# Designing a minibinder for an Alistipes lipocalin-like protein

The surface our binder covers is mostly β-sheet: a hydrophobic patch of phenylalanine, leucine and alanine, flanked by arginines and glutamates. It belongs to a lipocalin-like domain-containing protein from Alistipes.

Target sequence: MKTLPIRLRLLLGAAVLLTGCFEKSGTYGPDPGEAILALTAHGWETEHPDGPGTIKETWTFRPIGNGRTELLRTHGDGSEERSETFFLWEYVGPNYNVLYIAAENLRSCYWAVEELTHGTLTVRKSFIDPDLVTSGDYSERIRFSAVR

Starting 93-residue minibinder: GYIQRFKFDENTTVYKFPGGDNYAIFAYAHPNDDDDDDEYDRKVSVLIRRKRLIGGREVRDMFAFKYKVNKEDLTLDVIKDFVDEALEEVKQQ

Co-folded model of the target and the binder:
Amino acid sequence: MKTLPIRLRLLLGAAVLLTGCFEKSGTYGPDPGEAILALTAHGWETEHPDGPGTIKETWTFRPIGNGRTELLRTHGDGSEERSETFFLWEYVGPNYNVLYIAAENLRSCYWAVEELTHGTLTVRKSFIDPDLVTSGDYSERIRFSAVR
Amino acid sequence: GYIQRFKFDENTTVYKFPGGDNYAIFAYAHPNDDDDDDEYDRKVSVLIRRKRLIGGREVRDMFAFKYKVNKEDLTLDVIKDFVDEALEEVKQQ
């Protein structure tokens, strides 16, 4: 009867330590307080095409779990429309790398956070519960830049 | 628990109501921007996230309620009444 070699036990231990998805969840820290501080320190802006015009989104997260989205739609003729929506948010799961986002008039969704620094927030969206989600359920990357 | 009050911006005041782990409850007092409504100049928007455990999994739902009011009648007691009505409706679902 051979006992397992010490190298195999160390490899299994190392494998267990490395099997965690996103050990630091990309660029954000493992500390819940740091994740909340980074998210709430700035407004987050992205801009994307909308037909002949553009949409600029600005997301503001407040530490107590609420927020506001401001949309600026610029049409092809240069005219502008503004709107706002209030939302609720919370980190879900033990790794502080997934956000639940719920807003009036929007289907609730989850944001998988790939990067959160002082200047950049990068996410992928899914409408699927994180416990059930697969890679095909995620949107393309959405990159926000810090504002204010 | 306490009701927390803070301004989101010059025109919007936010109230967070105690709800424990299972409810996140926010009321927003903000301008009524409905072009067709000339009777009320303010809204109170109540947003409630309910969390339940179903089959061992956390299930989250969000509910939104809108109440119309005039600025002179907009008091904390009125906001509490709207929130209580909204929360009672959520609990029936």

Every structure and binding effect here is predicted by computer, not measured. Each mutant is built on, and compared with, the best design so far, which we call the template.

## T12W + V14R + H30F

How does T12W + V14R + H30F change affinity for the target?

Result: It is predicted to lower it greatly. In the template, binder residues Thr12 and His30 rest on target Phe86, and the binder's Val14 grazes target Asn66. Larger side chains may crowd this area, but the mutant has no reliable placement in which to check. We keep the template.

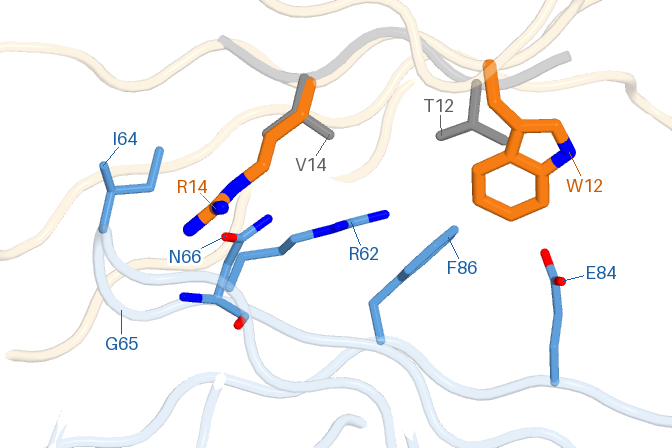
T12W and V14R overlaid on the template's pose near target Asn66 and Phe86, with old side chains gray, new ones orange and target residues blue. Dashes in these pictures mark polar contacts in a single prediction; the text follows the consensus of the predictions, so the two can differ.

## K16V + R60N + M62L + K66R

What's K16V + R60N + M62L + K66R likely to do to binding?

Result: Likely diminish it sharply. No convincing complex emerges. Valine cannot reproduce the hydrogen bond from binder Lys16 to the backbone of target Ile64, nor asparagine the salt bridge from binder Arg60 to target Glu90. These losses plausibly matter more than the conservative substitutions.

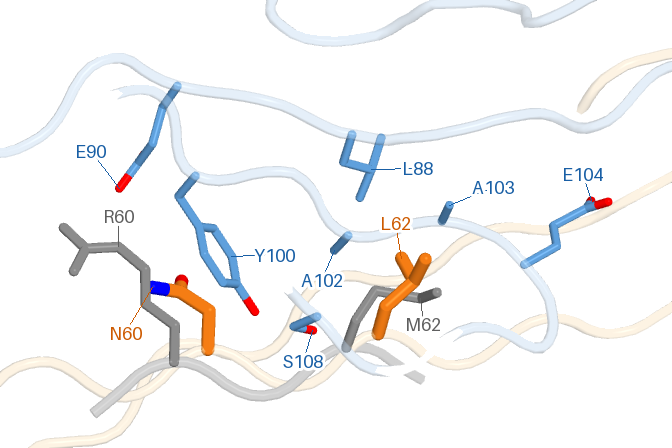
M62L and R60N near target Glu90, Tyr100 and Ala102.

## V69I

Does V69I leave binding unchanged?

Result: Yes, predicted binding is about the same. Neither valine nor isoleucine at this position in the binder's fifth strand keeps in contact with the target. The template stays.

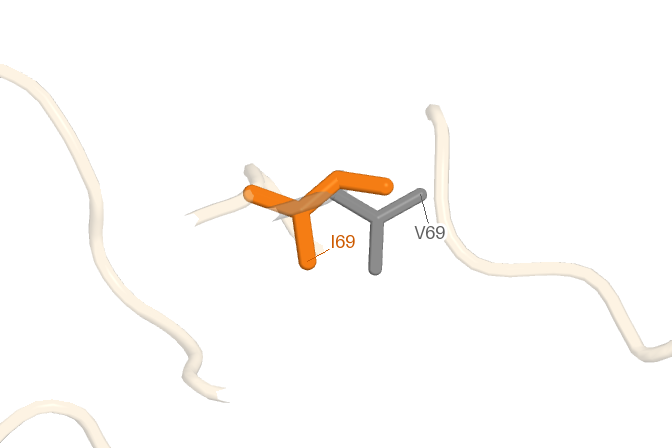
V69I, with no target residue near enough to draw.

## F8W + D9A + Y28K

So if I introduce F8W + D9A + Y28K, does binding go down?

Result: Yes, it is predicted to drop. The binder shifts, losing the salt bridge from its Asp9 to target Arg68 and the hydrogen bond from its Tyr28 to target Asn66. Its new Trp8 hydrogen-bonds to target Glu84, apparently too little compensation.

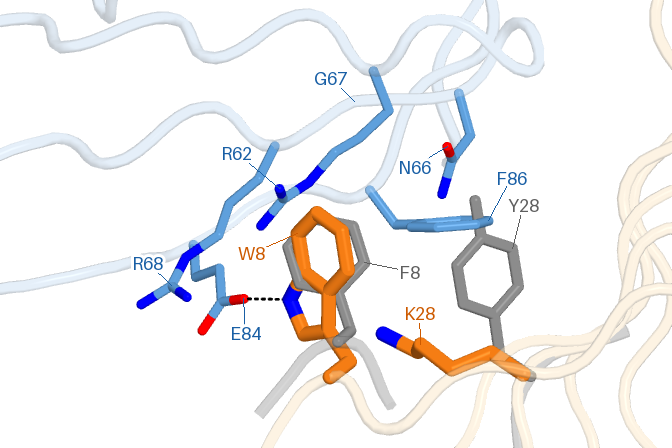
F8W and Y28K near target Arg62, Asn66 and Glu84, with the template overlaid on the new pose.

## F6Y + F8D + R49L + R60I

Is binding to the target enhanced by the F6Y + F8D + R49L + R60I mutant?

Result: No, modelled binding is greatly diminished. In a shifted pose, binder Asp8 pairs with target Arg62 but gives up the packing of the aromatic ring. Binder Leu49 and Ile60 touch target Tyr100, yet cannot replace the arginines' salt bridges to target Glu90. Either loss could contribute.

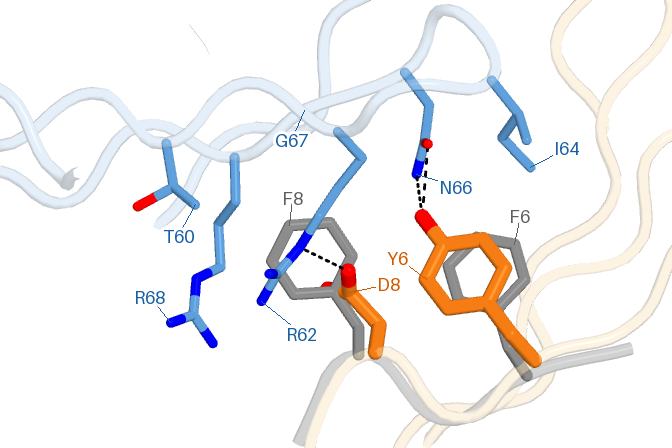
F8D and F6Y near target Arg62, Ile64 and Arg68.

## M62F

How does M62F change affinity for the target?

Result: It is expected to raise it. Met62, in the binder's fifth strand, lies against target Ala102 and Ala103. Phenylalanine keeps both and also reaches target Leu88. The broad, rigid ring probably fills the room above the small alanines better, although some packing is lost elsewhere. This mutant becomes the template.

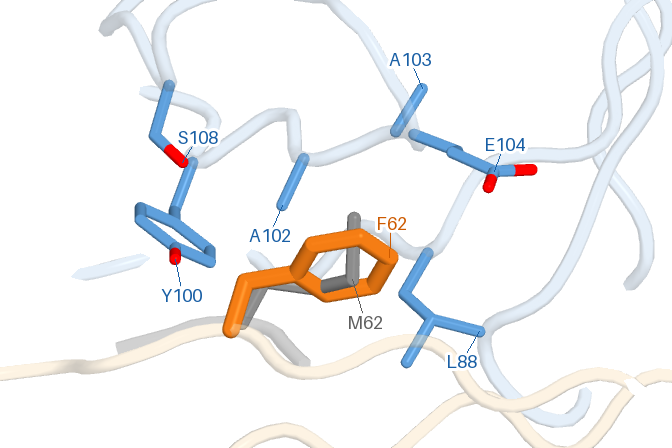
M62F near target Leu88, Ala102 and Ala103.

## F6H + F8W + D9L + D61P

What's F6H + F8W + D9L + D61P likely to do to binding?

Result: Likely weaken it a great deal. Binder positions 6 and 8 keep their partners, but the pose moves, and leucine at 9 trades a salt bridge with target Arg68 for nonpolar contact. Proline, lacking a backbone hydrogen-bond donor, may also disturb the binder's fifth strand.

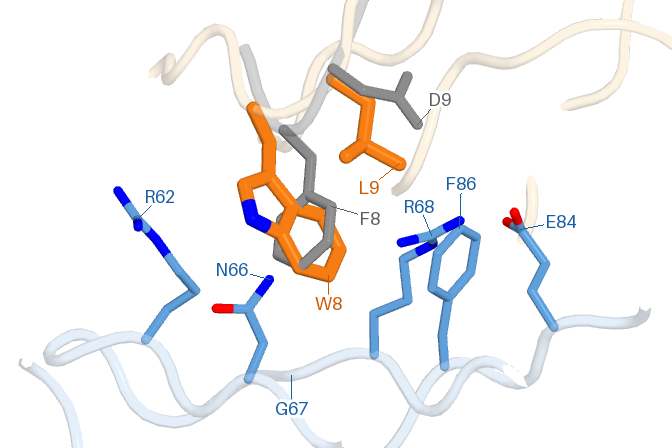
F8W and D9L near target Arg62, Arg68 and Phe86.

## A24V + Y28G + R57Y

Does A24V + Y28G + R57Y leave binding unchanged?

Result: Yes, computed binding is essentially unchanged. Glycine at binder position 28 abandons target Asn66 and Phe86, while binder Tyr57 settles against target Leu132 and binder Val24 remains marginal. Gains may offset losses, or the binder's Tyr28 may be dispensable. We carry none of these forward.

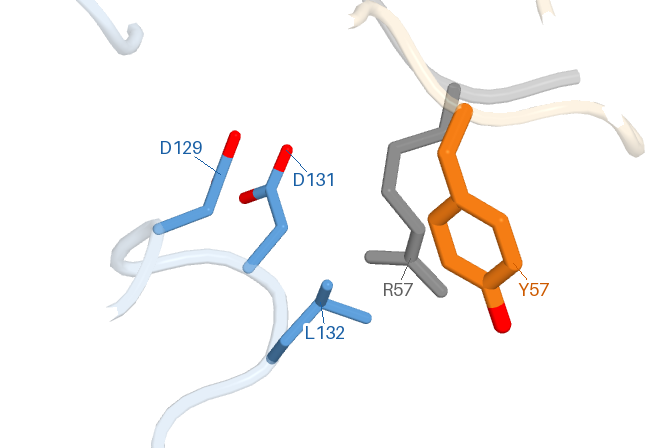
R57Y near target Asp129, Asp131 and Leu132.

## R5E + T12I + V69I

So if I introduce R5E + T12I + V69I, does binding go down?

Result: No, it is predicted to go up. Binder Ile12 meets target Phe86 as threonine did, and its wholly nonpolar side chain may suit that ring better. Binder positions 5 and 69 make no lasting contact. V69I alone was neutral, which points to the other two substitutions without separating them. All three enter the template.

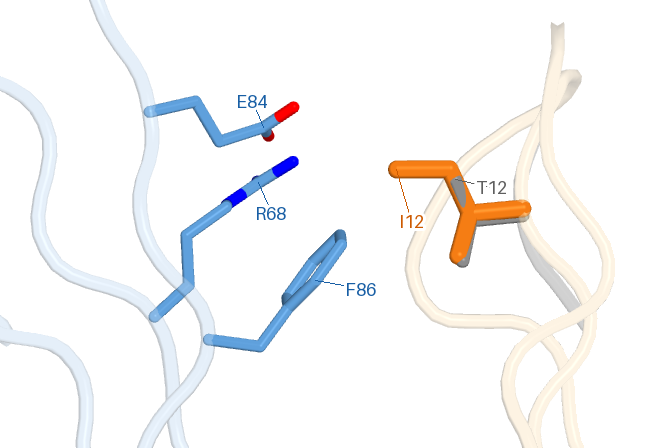
T12I near target Arg68, Glu84 and Phe86.

## F26S + Y28L + R60K

Is binding enhanced by the F26S + Y28L + R60K mutant?

Result: No, it is predicted to be much weaker. Binder Phe26 spans target Ile64, Gly65, Asn66 and Leu88; serine offers just a hydrogen bond to that asparagine. The pose shifts, and binder Lys60, though still positive, loses target Glu90 and Val92. Both changes plausibly hurt.

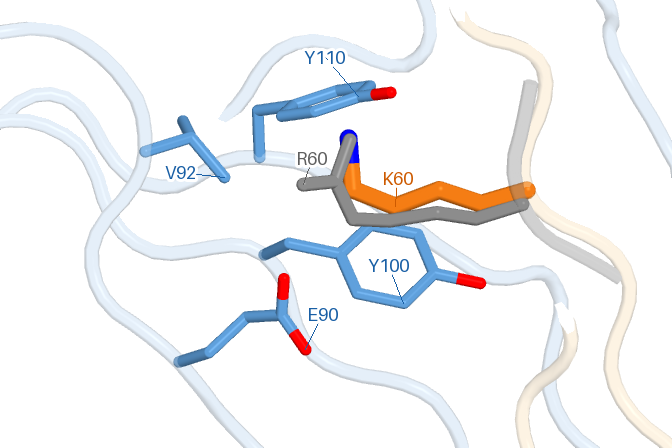
R60K near target Glu90, Val92 and Tyr100.

## D9E + K16S + R57Y

How does D9E + K16S + R57Y change affinity?

Result: It is expected to lower it. Binder Glu9 retains the salt bridge to target Arg68 as the pose moves. However, the binder's short Ser16 loses lysine's hydrogen bond to target Ile64, and its Tyr57 misses target Leu132, which arginine touches in this template. Lost reach at position 16 may be part of the cost.

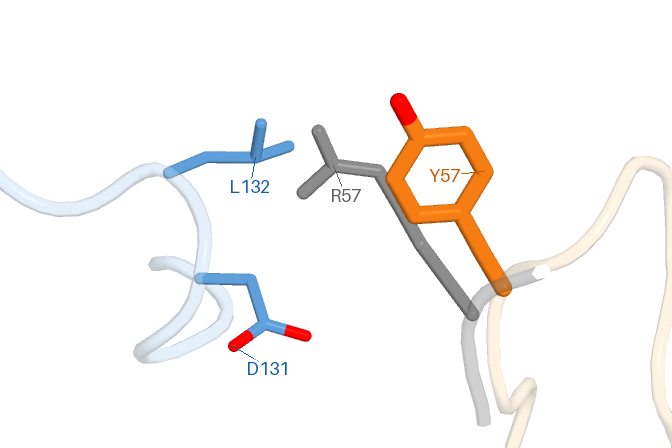
R57Y near target Asp131 and Leu132.

## F8Q + K16W + R49Y + R60I

What's F8Q + K16W + R49Y + R60I likely to do to binding?

Result: Likely reduce it severely. With no dependable pose, we can only reason from what the binder gives up: its Phe8 ring, its Lys16 hydrogen bond and the arginines paired with target Glu90. Removing anchors across the site probably leaves too little to hold it.

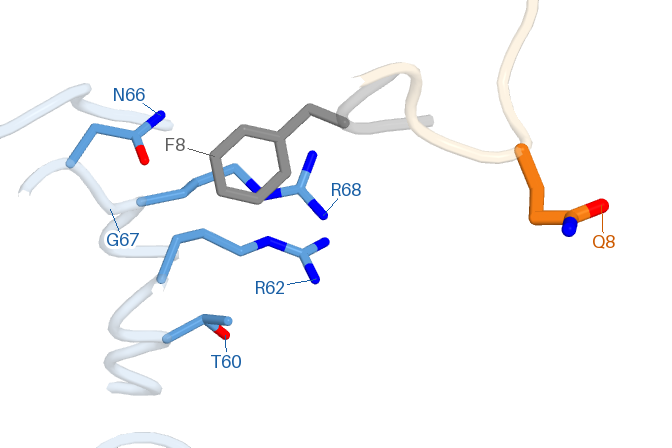
F8Q overlaid on the template's pose near target Arg62, Gly67 and Arg68.

## F8Y + L47D + R49P + R57S

Does F8Y + L47D + R49P + R57S leave binding unchanged?

Result: No, predicted binding falls steeply. The mutant's placement is uncertain. In the template, binder Leu47 sits on target Phe86 and Leu88, where aspartate would bury a charge against nonpolar surface. R49P removes a partner of target Glu90 and may distort the binder's fourth strand.

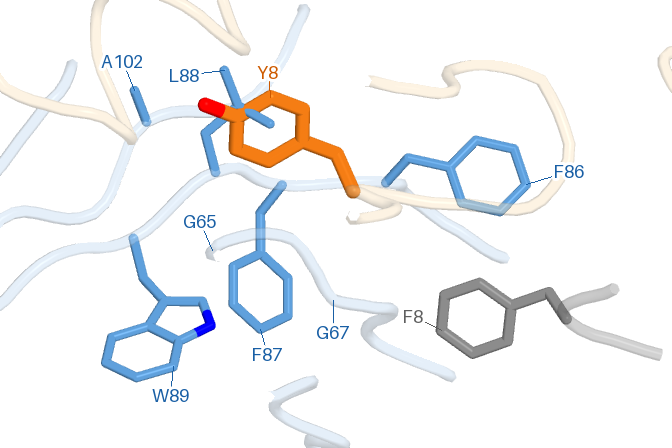
F8Y overlaid on the template's pose, with target Gly67, Phe86 and Leu88.

## K7P + A24S + Y28F + D35E

So if I introduce K7P + A24S + Y28F + D35E, does binding go down?

Result: No, modelled binding rises. Binder Pro7 leans on target Arg62, a contact lysine lacked, and may stiffen its loop. Binder Phe28 lies against target Asn66 and Phe86 without tyrosine's hydrogen bond, while the binder's Ser24 and Glu35 make little or no contact. Its Glu5 now forms a salt bridge with target Arg62. No single substitution can take the credit, and all four join the template.

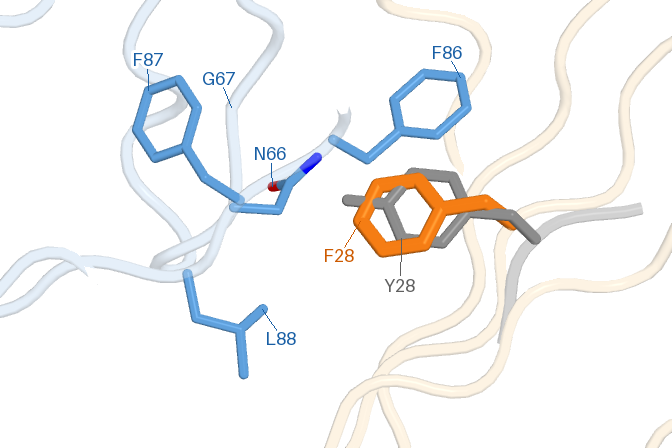
Y28F near target Asn66 and Phe86.

## F8D + I12K + L47Y + I54E

Is binding enhanced by the F8D + I12K + L47Y + I54E mutant?

Result: No, computed binding is diminished. The binder shifts, and its loop around Asp8 lets go of target Arg62 and Arg68. Binder Lys12 pairs with target Glu84, but both it and binder Tyr47 leave target Phe86; binder position 54 stays out of contact. The new charge pair seems a poor exchange.

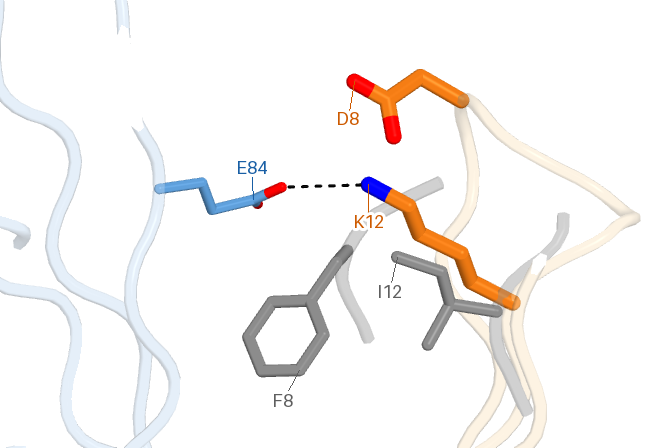
F8D and I12K with target Glu84, the template overlaid on the new pose.

## D9E

How does D9E change affinity for the target?

Result: It is predicted to lower it. Binder Glu9 still pairs with target Arg68, but the extra methylene brings its charge near target Glu70. The binder's Glu5 and Pro7 also lose target Arg62, and its Phe8 loses target Phe86. Repulsion and added length may unsettle the loop.

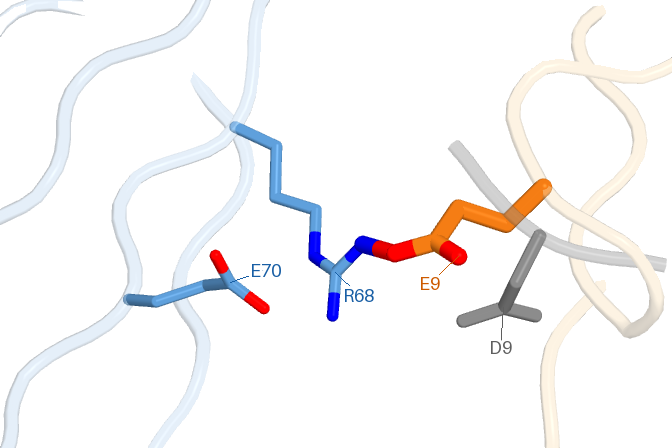
D9E near target Arg68 and Glu70.

## E5K + F8Y + R60K

What's E5K + F8Y + R60K likely to do to binding?

Result: Likely diminish it. Reversing the charge at binder position 5 breaks the salt bridge to target Arg62, and binder Tyr8 packs less widely despite hydrogen-bonding to the backbone of target Arg68. Binder Lys60 again loses target Glu90; the binder's Lys51 takes up that pairing, apparently without making good the losses.

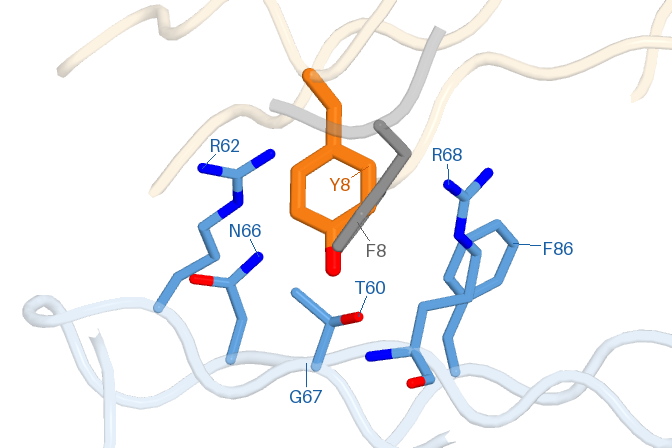
F8Y near target Arg62, Arg68 and Phe86.

## What does this target want from a binder?

The best design carries R5E + K7P + T12I + A24S + Y28F + D35E + M62F + V69I. It is predicted to bind far better than the starting design, with a confidently modelled interface.

Final sequence: GYIQEFPFDENITVYKFPGGDNYSIFAFAHPNDDEDDDEYDRKVSVLIRRKRLIGGREVRDFFAFKYKINKEDLTLDVIKDFVDEALEEVKQQ

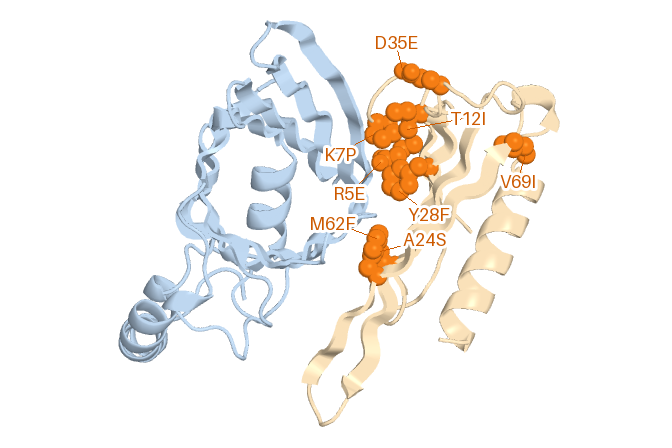
The final complex, target pale blue and binder pale orange, with side chains that differ from the start as orange spheres.

The predictions favor nonpolar cover over target Phe86, Leu88 and their neighbors, supplied by binder Phe8, Ile12, Phe26, Phe28, Leu47 and Phe62. Only the gain from Phe62 is isolated, and position 28 appears not to need a hydroxyl.

Around that patch, they favor matched charges: binder Glu5 with target Arg62, binder Asp9 with target Arg68, and binder Arg49 and Arg60 with target Glu90. The best design also has proline at 7 against target Arg62 and lysine at 16 reaching the backbone of target Ile64.

They disfavor lengthening the binder's Asp9. On less direct evidence, since these substitutions always come with others, they also disfavor replacing its Phe8, Lys16, Arg49 or Arg60, putting small polar residues at 26 or 47, and placing proline in its strands.